Substitutions in a minibinder against a DUF985 protein

The target is a DUF985 domain-containing protein from Suessiales, and the sequence shown may be one domain of it.

Target sequence: MEGLLCCAGKWPSRSSDVEKEAQELVRSLQLEPLLPEGGFFRRTHYSDMRTQAPWGESRASNAILYLMLCDDVSKIHRLKMDETWHFYHGSPIVIVEFDASVVGQVRRTRLGPVVEGLCPQYTVGAGTWFGAYPEGGLSLVGCTCGPAFEFEHFELGRRAFLLDAFPDAVDDITRLCAGEEGC

Starting binder, 66 residues: MKTLEELLKDLAEKSKGAEPDSAVAILKEYYDKAAEVADSDEELDEFVDKAQAIMHQIAKEKKEAQ

The site on the target includes the hydrophobic residues F149, F151, F154 and L156, the acidic E150 and E152, and the stretch from R158 to F161, where a loop runs into a helix. P36, E37, R43 and K75 also contribute. The binder faces this surface with its second and third helices.

All structures and outcomes here are computed rather than measured, so a change in binding means a change in how a prediction rates the interface. Each candidate is compared with the parent sequence, the best design up to that point.

Does D45I+H56D impair binding to the target? Yes, predicted binding is severely impaired. In the parent sequence, the binder's D45 hydrogen-bonds to the target backbone at R159, A160 and F161, while H56, also in helix 3, bonds to the backbone of F154. The candidate cannot be placed reliably on the target. Isoleucine cannot form side-chain hydrogen bonds, and D56 may repel the target's E152, but their effects cannot be separated. Neither is kept.

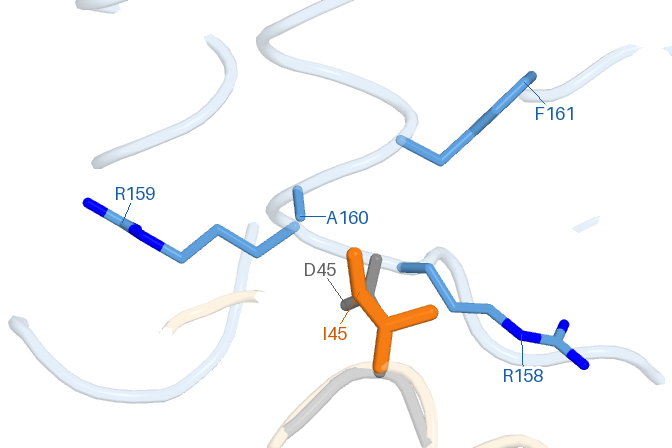
D45I laid onto the earlier design's pose, with the old side chain gray, the new one orange, and target residues R158, R159, A160 and F161 blue. These views use one predicted model apiece and draw its polar contacts as dashes; the description keeps to bonds found in a majority of the models.

I'm curious: does Q52N leave the target bound more firmly than the parent sequence does? No, less firmly, according to the prediction. This helix 3 residue still touches the target's E155 and hydrogen-bonds to the backbone of L156, but it stops packing against L156. Asparagine is one carbon shorter and probably fits less snugly, even though the binder's V48 now meets L156. Q52 stays.

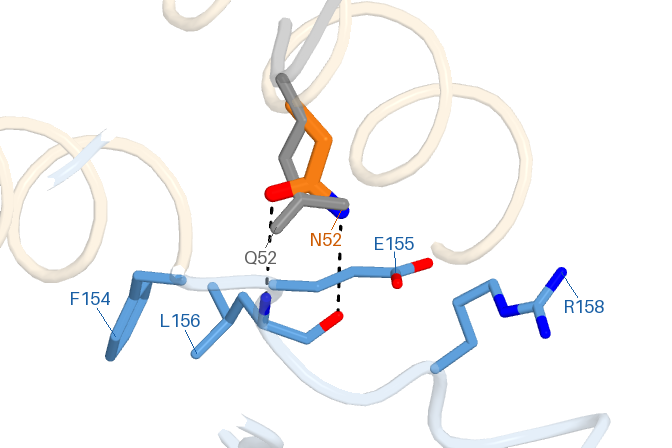
Q52N with target residues F154, E155, L156 and R158.

Does A59Y cost us anything in binding? No, it gains predicted binding. Alanine at this helix 3 position only grazes the target's F151 and E152, whereas tyrosine rests against F151. The larger aromatic side chain plausibly covers hydrophobic surface that a methyl group leaves open. A59Y joins the parent sequence.

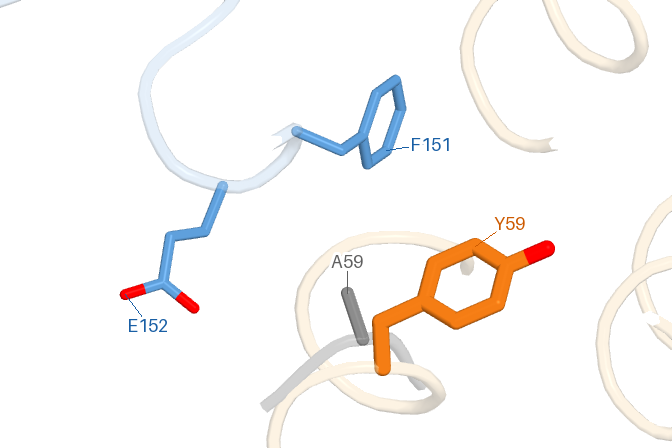
A59Y beside the target's F151 and E152.

Is it correct to say that E36Q outperforms the parent sequence? No, its computed binding is on par. Neither glutamate nor glutamine at this helix 2 position keeps a lasting contact with the target, which probably explains why removing the charge matters so little. The substitution is not kept.

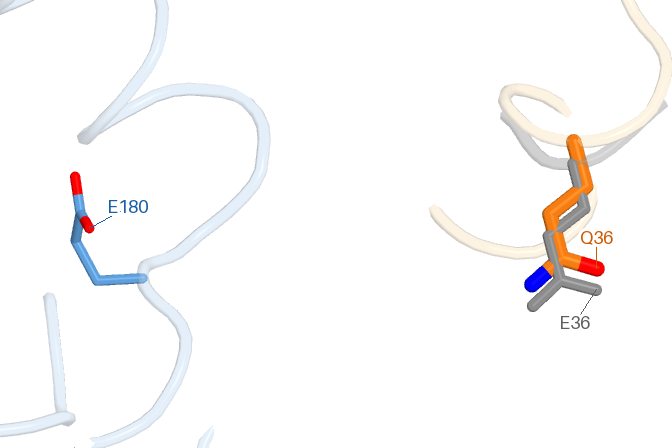
E36Q shown with the target's E180.

Does A35M render the binder less effective? No, it is predicted to bind about equally well. Alanine in helix 2 just brushes the target's G179, and the longer methionine reaches A178. This added loop contact seems too peripheral to matter, and A35 remains.

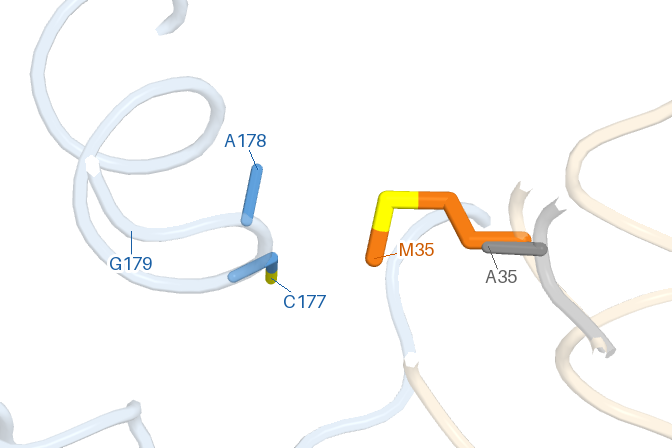
A35M with target residues C177, A178 and G179.

Would A23F likely compromise the binder's hold on the target? Unlikely; the hold is expected to tighten. Alanine in helix 2 already touches the target's F151, and phenylalanine presumably offers that ring a broader partner. Elsewhere, the binder's Y59 gains packing and a hydrogen bond with the target's E150, and its K60 meets E152, so part of the benefit may be indirect. A23F is carried forward.

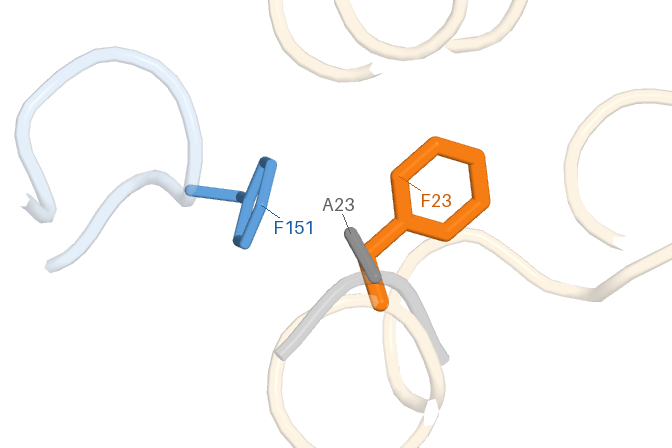
A23F beside the target's F151.

Does A25G+K28E impair binding? No, it improves predicted binding. Both substitutions lie in helix 2. Residue 25 only skims the target's L35 and P36, before and after. The binder's K28 forms a salt bridge with the target's E37 and touches K75 and L156, while E28 retains just the K75 contact. Replacing a positive charge beside that lysine with a negative one may relieve repulsion, but neither substitution is tested alone, so the credit cannot be assigned. Both enter the parent sequence.

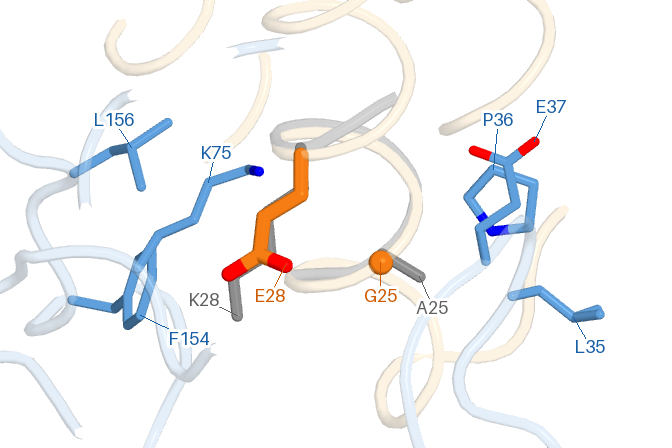
A25G+K28E with target residues L35, P36, E37, K75, F154 and L156.

I'd welcome your view on Y31M: is the target held more firmly than by the parent sequence? No, about as firmly in the model. Tyrosine in helix 2 lies against the target's K75, L156 and C177. Methionine keeps L156 and trades the others for A178, while the binder's E28 picks up L156. A flexible hydrophobic chain appears to be an adequate stand-in, but without a gain, Y31 stays.

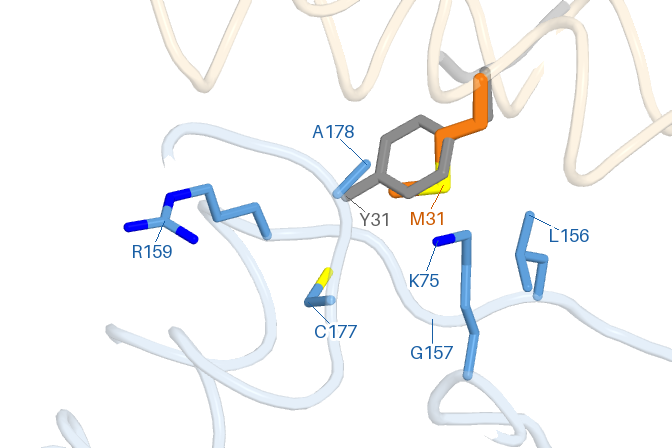
Y31M among target residues including K75, L156, C177 and A178.

Does F23W cost us anything in binding? Yes, a great deal of predicted binding is lost. Tryptophan in helix 2 still sits against the target's F151, but the binder's H56 loses its hydrogen bond to the F151 backbone, and its K60 leaves E152. Since phenylalanine improves on alanine here, the position may have room for a single ring, with the bulkier indole disturbing helix 3's contacts. These modest shifts only partly explain so large a drop. F23 is retained.

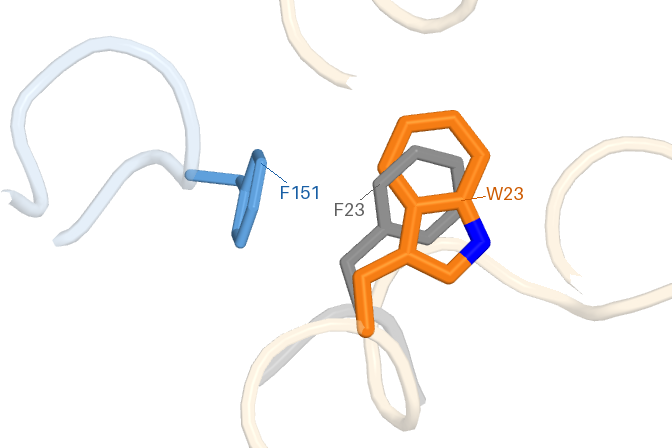
F23W beside the target's F151.

Is it fair to say that Y31H outperforms the parent sequence? No, predicted binding is comparable. Like methionine, histidine keeps the contact with the target's L156 and exchanges K75 and C177 for A178. The binder's E28 again gains L156, while its Y59 loses E152. This helix 2 position apparently accepts varied side chains that can reach L156. The parent sequence is unchanged.

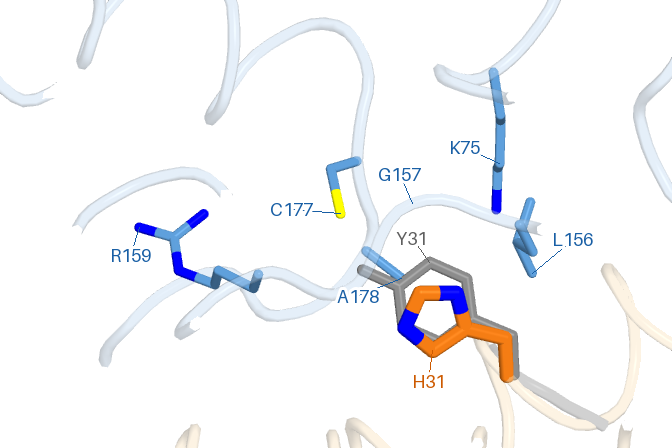
Y31H among target residues including K75, L156, C177 and A178.

Does Y59R make the binder less effective at binding? Yes, the prediction is that it does. Tyrosine in helix 3 lies along the target's E150, F151 and E152 and hydrogen-bonds to E150. Arginine forms salt bridges with both glutamates but gives up F151, and the binder's H56 loses its bonds to the backbone of F151 and F154. Charge pairing probably cannot repay the lost ring packing and backbone bonds. Y59 stays.

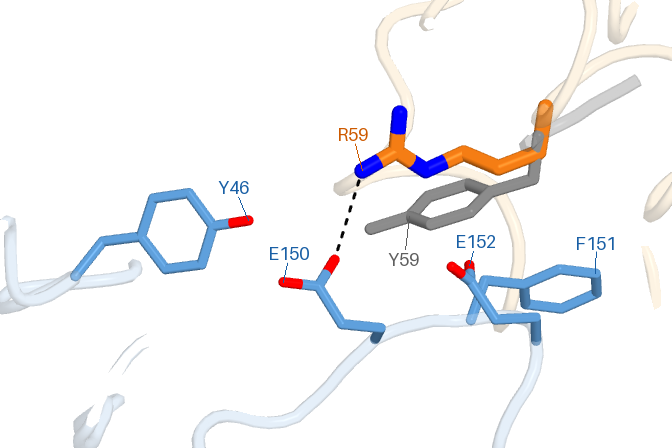
Y59R with target residues Y46, E150, F151 and E152.

Would H56K likely compromise the hold on the target? Unlikely; the modelled hold stays about the same. Like histidine, lysine at this helix 3 position contacts the target's F151 and E152 and hydrogen-bonds to the F154 backbone. The bond to the F151 backbone disappears, as does the contact between the binder's K60 and E152, but what remains seems sufficient. H56K is not adopted.

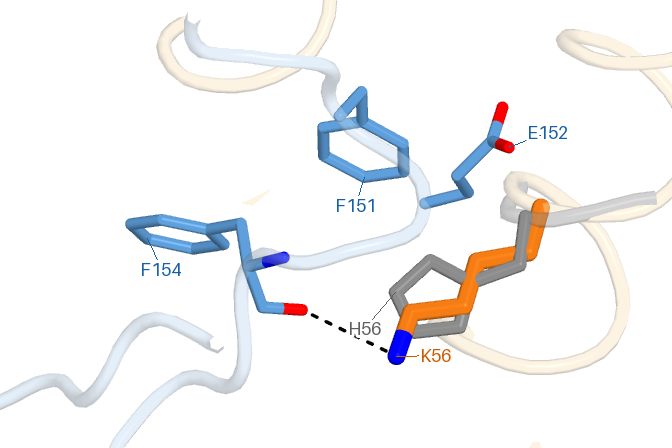
H56K with target residues F151, E152 and F154.

Does D45M impair binding? Yes, computed binding is impaired. Aspartate in helix 3 hydrogen-bonds to the backbone of the target's R159, A160 and F161, at the start of a helix, where free amide groups generally suit a negative side chain. Methionine touches R158 and F161 but cannot supply those bonds, a likely reason for the decline that also fits the earlier candidate containing D45I. The binder's D32 loses its salt bridge with the target's K75 as well. D45 remains.

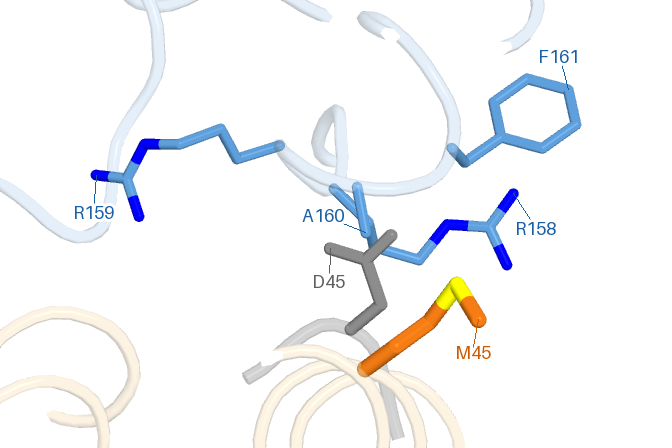
D45M with target residues R158, R159, A160 and F161.

I'm curious about L27Y: does it leave the target more firmly bound? No, far less firmly, by prediction. Both side chains at this helix 2 position meet the target's F151, F154 and L156, but tyrosine brings extra bulk and a polar hydroxyl to that hydrophobic cluster. The binder's D41 loses its salt bridge with the target's R159, and its Y31 leaves K75, suggesting that a poor fit shifts the wider interface. L27 is retained.

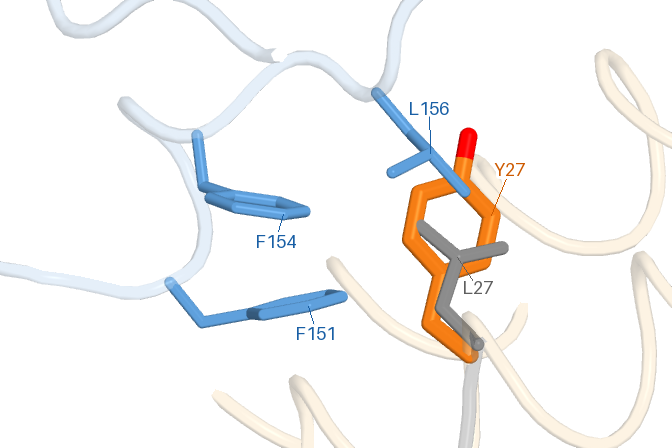
L27Y with target residues F151, F154 and L156.

Does E42P cost us anything in binding? Yes, the predicted loss is large. Glutamate in helix 3 rests against the target's A160, whereas the proline candidate has no dependable bound arrangement. Proline lacks a backbone amide hydrogen and may distort the helix near the binder's D41 and D45, though there are no contacts to confirm this. E42 stays.

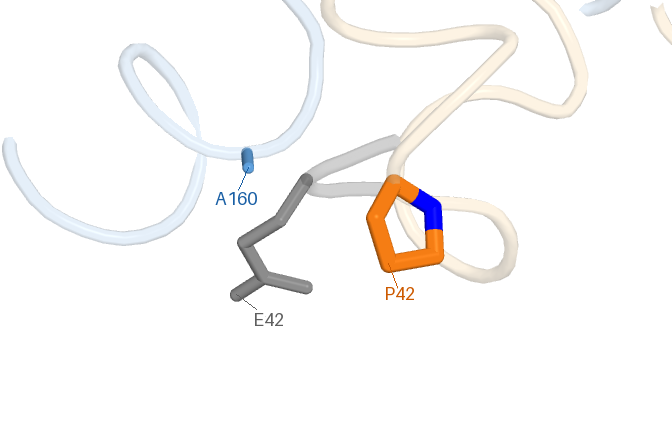
E42P laid onto the earlier design's pose, beside the target's A160.

The best design overall carries A23F+A25G+K28E+A59Y. Its interface is confidently modelled, and its predicted binding is far better than that of the starting binder.

Final sequence: MKTLEELLKDLAEKSKGAEPDSFVGILEEYYDKAAEVADSDEELDEFVDKAQAIMHQIYKEKKEAQ

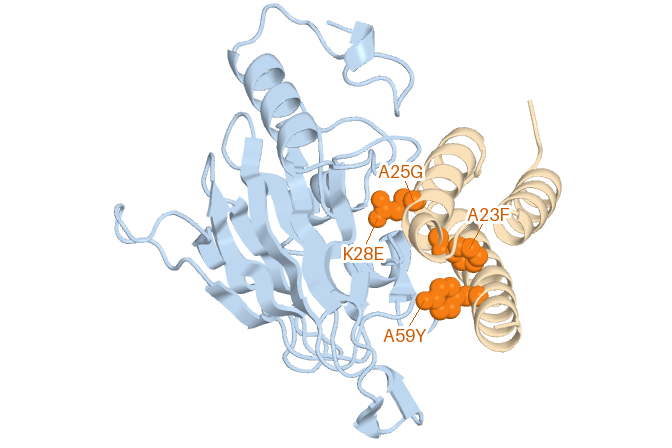
The final complex, with the target pale blue, the binder pale orange, and side chains that differ from the start as orange spheres.

What, then, does this target want from a binder? The predictions favor well-fitted hydrophobic cover for the target's F149, F151, F154 and L156. The binder supplies it with V24, L27 and M55, along with aromatic rings at 23 and 59 against F151. They also favor polar side chains that reach the target's backbone: aspartate at binder position 45, glutamine at 52, and histidine or lysine at 56.

Around these, the best model pairs the binder's D21, D32, D41, D49 and K63 with the target's R43, K75, R159, R158 and E152, respectively, though those positions go untested. Binder E28 is favored in combination with G25, while positions 31, 35 and 36 tolerate the substitutions tried. The predictions argue against tryptophan at 23, tyrosine at 27, proline at 42, a hydrophobic residue at 45, a shorter amide at 52, and exchanging the ring at 59 for arginine's salt bridges.